Reshaping a minibinder against a putative nickel-responsive regulator

The binder covers a stretch of beta sheet on its target, a putative nickel-responsive regulator. Valine, leucine and threonine side chains make up much of this surface, while a neighboring arginine and exposed backbone groups offer polar partners.

Target sequence: MSDLARFGISIDDRLLKRFDELIAEKGYGNRSEAIRDLIRNALVEEQWARGEEETVGTVTLVYNHHTRDLADKLTEHQHSHHDAIVSALHVHLDAHNCLEVVVVRGPAREVKRLADELIGTKGVIHGKLVTTTTGAGLP

Starting binder, 66 residues: SKLTKKELLFIAKELQNVFDIIKDPEQKEKAKKKIYKILKQIKDNPEDDIQADKDAKRIKKYLDKQ

Backbone model:
Amino acid sequence: MSDLARFGISIDDRLLKRFDELIAEKGYGNRSEAIRDLIRNALVEEQWARGEEETVGTVTLVYNHHTRDLADKLTEHQHSHHDAIVSALHVHLDAHNCLEVVVVRGPAREVKRLADELIGTKGVIHGKLVTTTTGAGLP
Amino acid sequence: SKLTKKELLFIAKELQNVFDIIKDPEQKEKAKKKIYKILKQIKDNPEDDIQADKDAKRIKKYLDKQ
């Protein structure tokens, strides 16, 4: 088990009474549970605002393979330490079009930025980012 | 760093969605082989995640019927 910290606060009695009523209404068993959730929620909000949450996503792209723009961008990103890009699947849909599934991992802002770059590449007909999150880095 | 079993499973599920829409038999087999490779990575991963192992086996059984 992790070590626990203990602390006290000075707070207006009327404010505390209203807090106690609120957390009871929300179903908390004690102040410690409620405060822990408030602290965790504030940290999660900061992570999302900064785009720092680690995520894994797939970018599914349908594109005209007669242009080299997407292929060149994928090759460029595979050399980058910041973009854990791996082509997970490449298939030919018809004479002109390919489907590509690219796995991307990193901070949420980087994953979104990369997906937007790939989807916005010349020749891409359709693109979609799907992400998952693990809540990494929080107790 | 290495992908977790849950992250690998997420990728496998997304590839299965693509596999289901591929019509050309050669390209469909290519997709199936890629999914099997990921399922092997889940099996070989020493992480203890019973639910991910069960889901990976379920996907393998589905692909074996295709």
């Amino acid at each position: 088990m992790s070590d626990l910290a203990r602390f006290g606060i000075s707070i207006d009695d009327r404010l505390l009474k209203r807090f106690d009523e609120l957390i009871a209404e929300k179903g908390y068993g004690n102040r410690s549970e409620a405060i822990r959730d408030l602290i965790r929620n504030a940290l999660v909000e900061e992570q999302w605002a900064r785009g720092e949450e680690e995520t894994v996503g797939t970018v599914t792209l349908v594109y005209n393979h007669h242009t080299r723009d997407l292929a060149d961008k994928l090759t460029e990103h595979q050399h980058s330490h910041h973009d854990a890009i791996v082509s997970a699947l490449h298939v030919h849909l018809d004479a002109h079009n390919c489907l590509e599934v690219v796995v991307v991992r990193g901070p949420a802002r980087e994953v979104k930025r990369l997906a937007d770059e790939l989807i916005g590449t010349k020749g891409v007909i359709h693109g979609k980012l799907v992400t998952t999150t693990t809540g990494a880095g929080l107790p | 760093s290495k992908l977790t079993k849950k992250e690998l499973l997420f990728i496998a599920k997304e590839l299965q969605n693509v596999f289901d829409i591929i019509k050309d038999p050669e390209q469909k087999e290519k997709a199936k082989k890629k999914i099997y490779k990921i399922l092997k990575q889940i099996k070989d991963n020493p992480e203890d995640d019973i639910q991910a192992d069960k889901d990976a086996k379920r996907i393998k059984k589905y692909l074996d019927k295709q």

The binder's first helix lays Glu7, Phe10, Ile11, Glu14, Leu15 and Val18 against the sheet. The following loop and second helix meet the target strand running from Leu89 to His92, and the binder's N-terminus rests by target Arg105. All structures here are computed, and every change in binding is a model's prediction rather than a measurement.

1. The first mutant combines F10W and I11M, and predicted binding is greatly reduced. In the starting binder, Phe10 spreads over target Val56, Gly57, Thr58 and the stretch from Val130 to Thr132, while Ile11 touches target Val103. The mutant cannot be placed reliably, so its contacts are unknown. Tryptophan may be too bulky here, but the flexible methionine could share the blame. Both swaps are dropped.

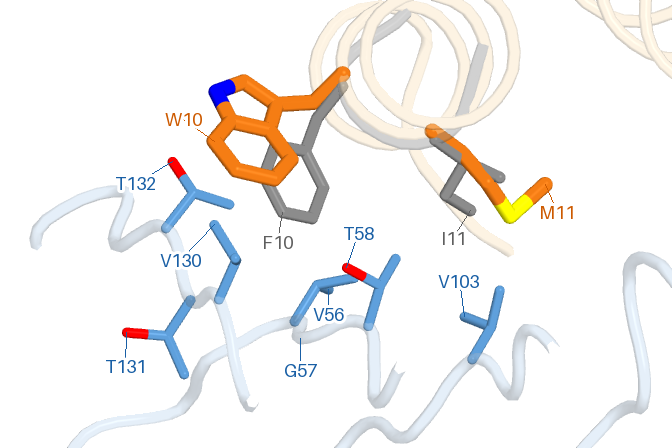
F10W and I11M are overlaid on the earlier pose near target Gly57, Val103 and Val130, with old side chains gray, new ones orange and target residues blue. Throughout, dashed lines are the polar contacts of just the one model drawn; a bond that most other predictions lack is treated as absent in the text.

2. With L15F and D48K, predicted binding is essentially unchanged. Binder Leu15 lies against target Ala88, Leu89 and Val101, and phenylalanine trades Ala88 for Val103. Binder position 48, in a loop, has no lasting target contact with either charge. Elsewhere, binder Glu14 and Lys34 gain hydrogen bonds, while Lys30 loses one and Gln27 loses some packing. These shifts may cancel out, and the starting design stays.

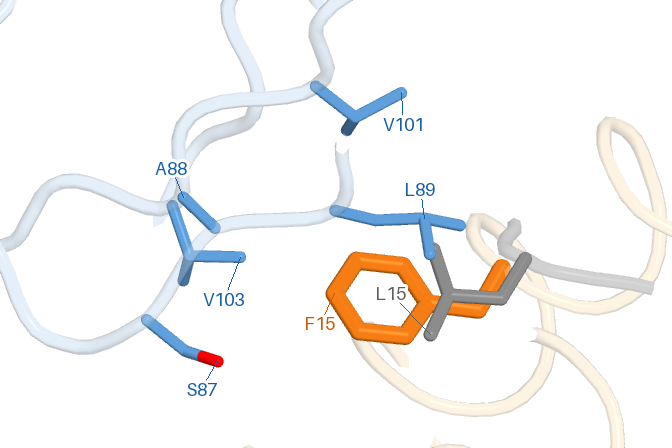
L15F is shown with target Ala88, Leu89, Val101 and Val103.

3. K34Y, in the second helix, reduces predicted binding. The lysine only grazes target Ala88 and Leu89, whereas tyrosine rests on Leu89 and hydrogen-bonds to Ser87. However, binder Leu15 and Ala31 both lose Leu89, and Phe10 loses target Thr58. The ring seems to win its contacts at its neighbors' expense, which is why a swap must be judged across the whole interface. Lysine is retained.

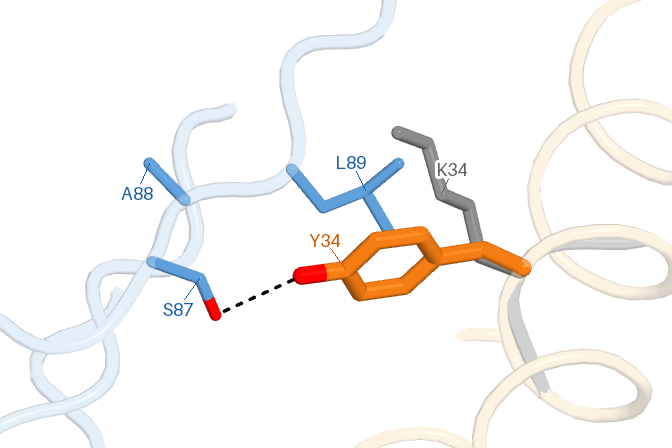
K34Y appears beside target Ser87, Ala88 and Leu89, with the old binder overlaid on the new pose.

4. Predicted binding is reduced by I22M, in the loop after the first helix. Both side chains touch target Val91, so the contacts do not explain the loss. One possibility is that methionine gives up more freedom on settling into place than the stiffer, branched isoleucine does. The swap is discarded.

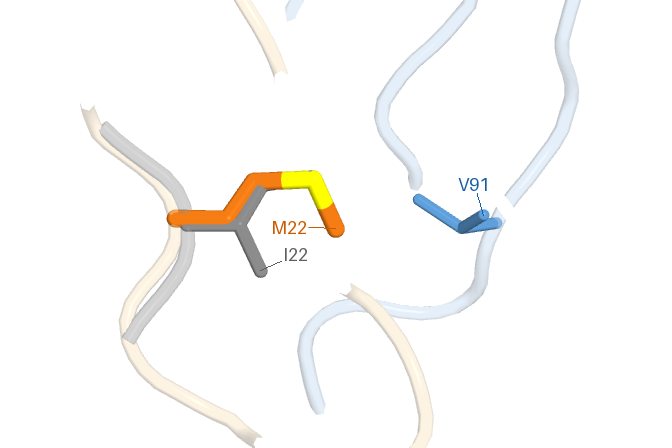
I22M is shown by target Val91, with the old binder overlaid on the new pose.

5. V18A shortens a side chain on the first helix, and predicted binding is improved. Valine sits against target Leu89 and Leu99, while alanine only brushes these and Val101. Meanwhile, binder Ile22 gains contact with target Leu99. A smaller residue may let this end of the helix settle more comfortably, and alanine also suits a helix better than valine does. This mutant becomes the best design so far.

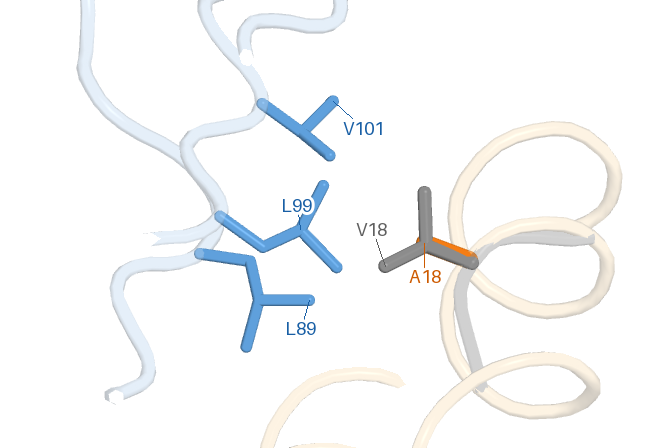
V18A faces target Leu89, Leu99 and Val101, with the old binder overlaid on the new pose.

6. L15F, now alone on the Ala18 design, leaves predicted binding about the same. The ring keeps leucine's contacts with target Ala88, Leu89 and Val101 and adds Val103. Hydrogen bonds appear from binder Glu14 to target Thr58 and from binder Lys34 to the backbone of target Ala88, but binder Ile22 loses target Leu99. The sheet apparently accommodates the ring without a net benefit, so Leu15 stays.

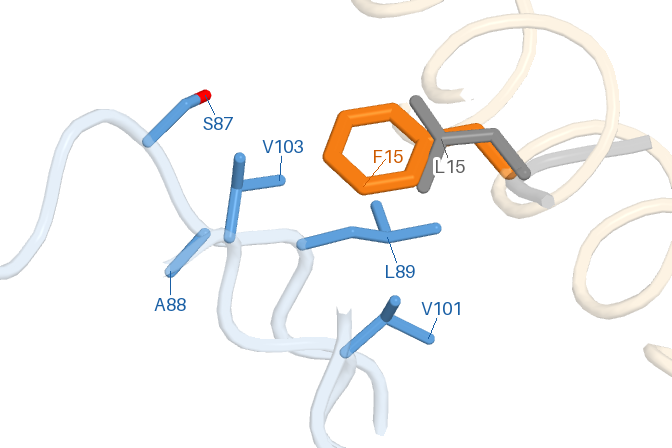
L15F is drawn among target Ser87, Ala88, Leu89, Val101 and Val103.

7. Pairing F10L with A31M sharply reduces predicted binding. Before the swaps, binder Phe10 covers the patch around target Gly57, and binder Ala31 touches target Leu89. Afterward, no dependable binding arrangement emerges. Leucine may fail to replace the flat ring, methionine may crowd a space suited to alanine, or both. Neither is kept.

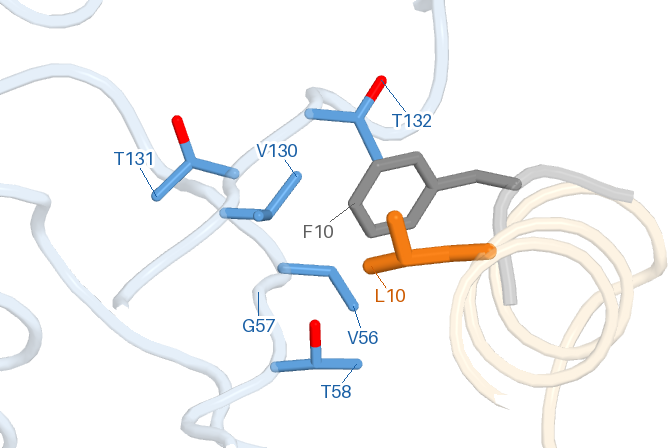
F10L is shown with target Val56 to Thr58 and Val130 to Thr132.

8. After D20W, on the first helix, predicted binding is effectively unchanged. The aspartate forms a salt bridge with the target's Lys26, away from the main sheet contacts, and tryptophan finds no consistent partner. That ion pair probably contributes little, as is common where water competes for the charges. The swap is not carried forward.

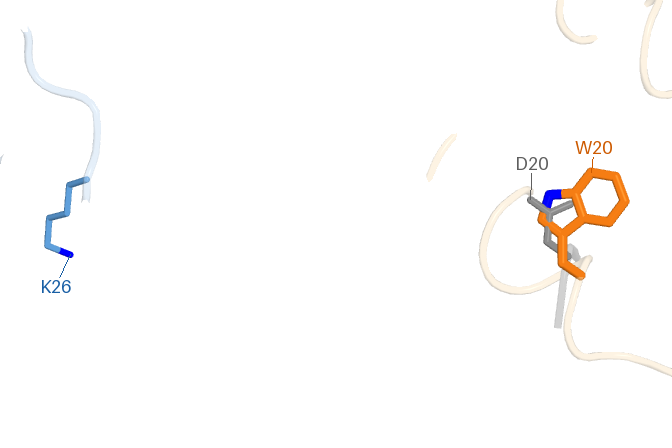
D20W is shown with the target's Lys26.

9. The Q51F mutant has much the same predicted binding as the best design so far. Gln51, on the binder's third helix, only skims target Arg36, and phenylalanine makes no lasting contact. A hydrophobic ring presumably offers little without a surface to bury it against. Glutamine remains.

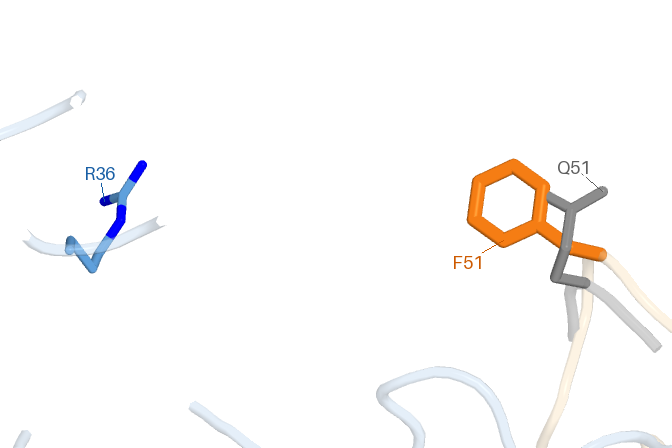
Q51F is shown with target Arg36.

10. E7S, early in the first helix, reduces predicted binding. In the best design so far, Glu7 lies against target Val56 and Thr134, whereas serine scarcely reaches Val56. Glutamate's carbon stem can provide packing even though its tip is charged, so the loss could reflect shorter reach, missing charge or both. Glu7 is kept.

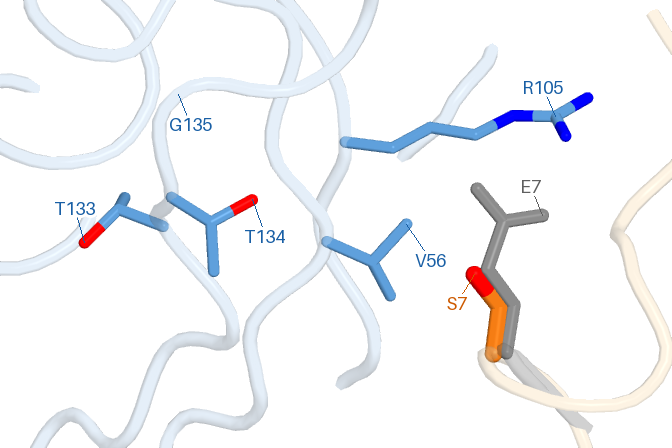
E7S appears near target Val56, Arg105 and Thr134.

11. When E7L and F10H are made together, predicted binding is greatly reduced. Leu7 keeps target Val56 but loses Thr134. His10 hydrogen-bonds to target Thr58 and touches Val130 and Thr132, giving up Val56, Gly57 and Thr131. Binder Ser1 and Leu3 also lose contacts with target Arg105. A new hydrogen bond seems poor compensation for broad packing, though the effects of the swaps cannot be separated. Both are dropped.

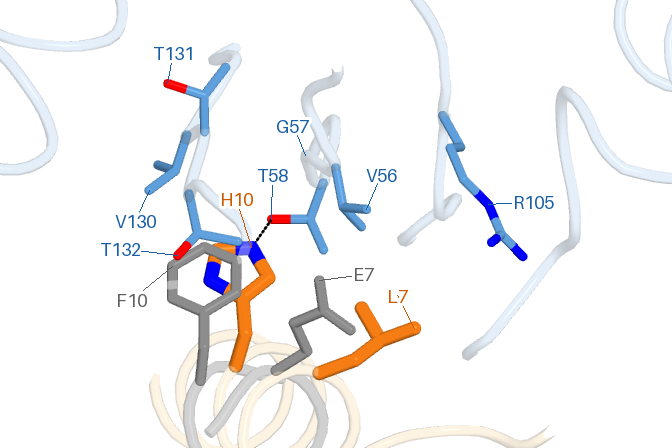
E7L and F10H are shown with target Val56, Thr58, Arg105, Val130 and Thr132.

12. Combining L15F with I22V improves predicted binding. Phe15 covers target Leu89, Val101 and Val103, and the shorter Val22 keeps target Val91 while releasing Leu99. The hydrogen bonds from binder Glu14 and Lys34 seen in mutant 6 return. Since L15F alone makes no clear difference on this same background, the valine appears to tip the balance, either by itself or by helping the ring fit. Both swaps join Ala18 in the best design so far.

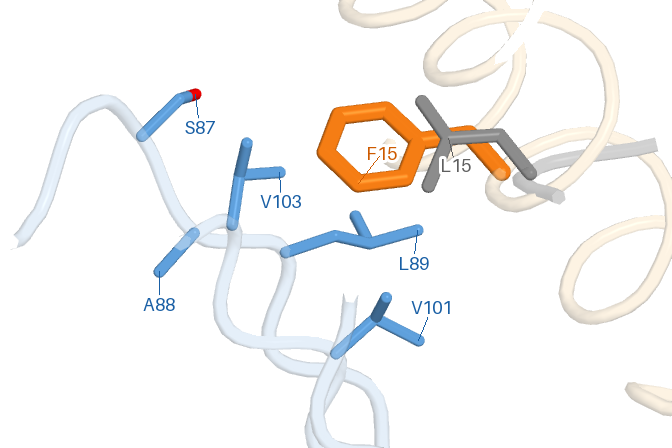
L15F is shown against the target strands bearing Leu89, Val101 and Val103.

13. K6R leaves predicted binding practically unchanged. Neither lysine nor arginine at this first-helix position holds a contact with the target. Exchanging one positive side chain for another probably changes little that the target encounters, and Lys6 stays.

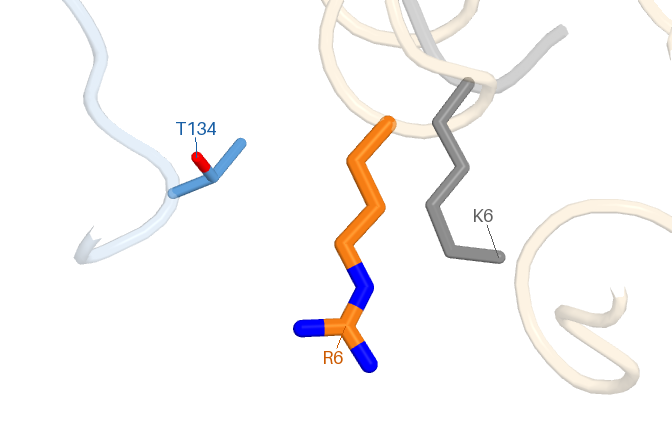
K6R is shown with target Thr134.

14. The next mutant carries F10K and K13I, and its predicted binding is steeply reduced. Of the patch that Phe10 covers, lysine touches only target Thr132, and binder Glu14 loses its hydrogen bond to target Thr58. Binder position 13 has no stable contact before or after. Losing the ring is therefore the likelier cause, although the pair does not isolate it. Neither swap is retained.

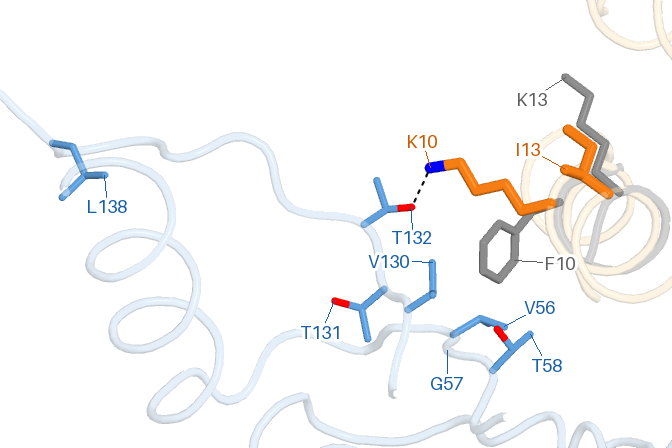
F10K and K13I appear with target Val56 to Thr58, Val130 to Thr132 and Leu138.

15. Predicted binding is greatly reduced with E14Y, midway along the first helix. Glutamate both touches and hydrogen-bonds to target Thr58. Tyrosine touches Thr58 and Val130 but makes no such bond. Its rigid ring may hold the hydroxyl in the wrong place, leaving the threonine covered without a polar partner. The swap is set aside.

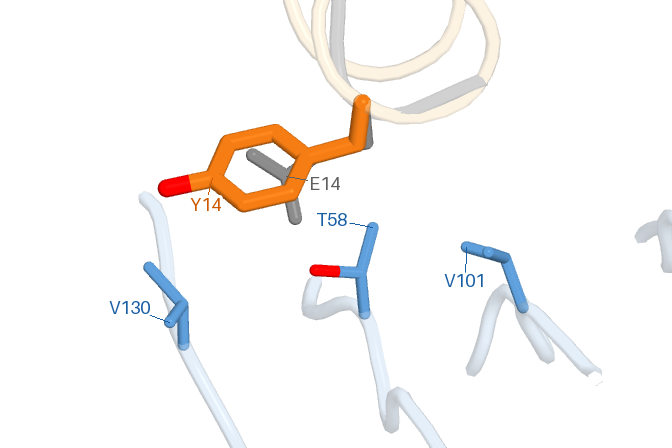
E14Y is shown with target Thr58, Val101 and Val130.

16. Two charge reversals, E14R and K34E, together improve predicted binding. Arg14 preserves the hydrogen bond and packing with target Thr58 and also reaches Val130. Glu34 still touches target Leu89 but lacks lysine's bond to the Ala88 backbone, and binder Phe10 slips off Thr58. Arginine's flexible stem and polar tip may supply a combination that tyrosine cannot, but neither swap is tested alone. Both enter the best design so far.

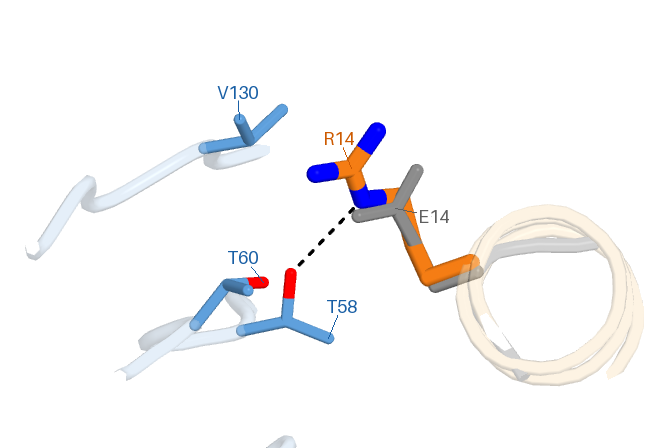
E14R is shown with target Thr58, Thr60 and Val130.

17. With A18G, predicted binding is reduced. Alanine lightly touches target Leu89, Leu99 and Val101, while glycine only grazes Leu99, although binder Phe15 gains target Ala88. Glycine removes the last side-chain carbon and tends to loosen helices. Taken with mutant 5, this suggests that the position suits a small residue that still supports the helix. Ala18 stays.

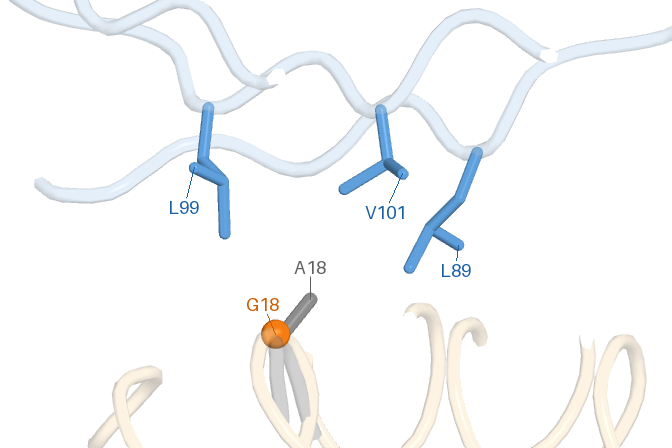
A18G is drawn opposite target Leu89, Leu99 and Val101.

18. E7K reverses a charge on the first helix, and predicted binding is greatly reduced. Lysine touches target Val56 and Thr134 just as glutamate does, so packing does not account for the result. Charge may, since target Arg105 is nearby and forms a salt bridge with Glu7 in the starting design. That reading fits the milder loss with neutral serine and is compatible with the leucine double mutant. Glutamate is retained.

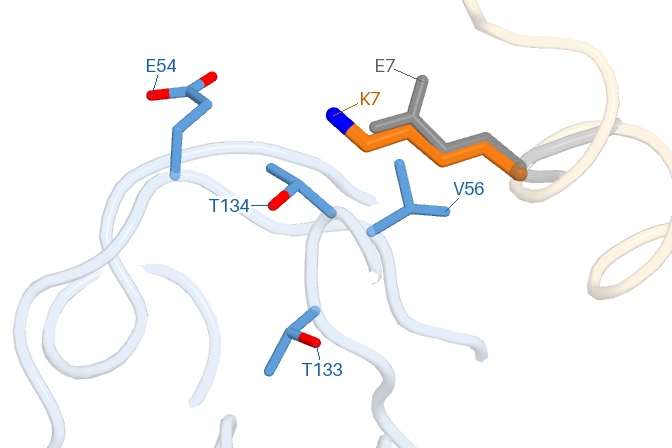
E7K appears near target Glu54, Val56 and Thr134, with the old binder overlaid on the new pose.

The best design overall is mutant 16, which carries E14R, L15F, V18A, I22V and K34E. Its predicted binding is greatly improved over the start, and its interface is modelled with confidence.

Final sequence: SKLTKKELLFIAKRFQNAFDIVKDPEQKEKAKKEIYKILKQIKDNPEDDIQADKDAKRIKKYLDKQ

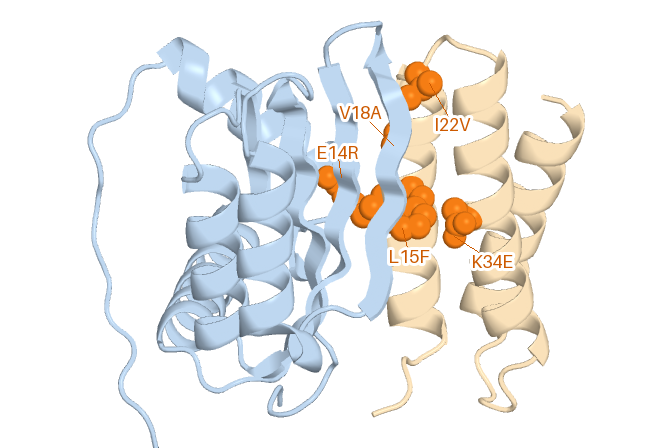
The final complex shows the target in pale blue and the binder in pale orange, with side chains that differ from the start as orange spheres.

For this target, the predictions favor a first helix that lies closely along the sheet. They favor phenylalanine at binder position 10, over target Gly57 and its neighbors. Every mutant replacing it fares far worse, although each also carries a second swap. Position 7 does best with glutamate, and position 14 with a long polar side chain able to hydrogen-bond to target Thr58, especially arginine when paired with Glu34.

Toward target Leu89, Val91 and Val101, the predictions favor Ala18 and the combination of Phe15 with a compact Val22. Binder Ile11 and Ala31 add nonpolar packing, Gln27 and Lys30 bond to the target backbone, and Ser1 and Leu3 meet target Arg105. The predictions argue against serine or lysine at binder position 7, tyrosine at 14 or 34, glycine at 18 and methionine at 22, and they show little to gain from the swaps at outlying positions 6, 20, 48 and 51.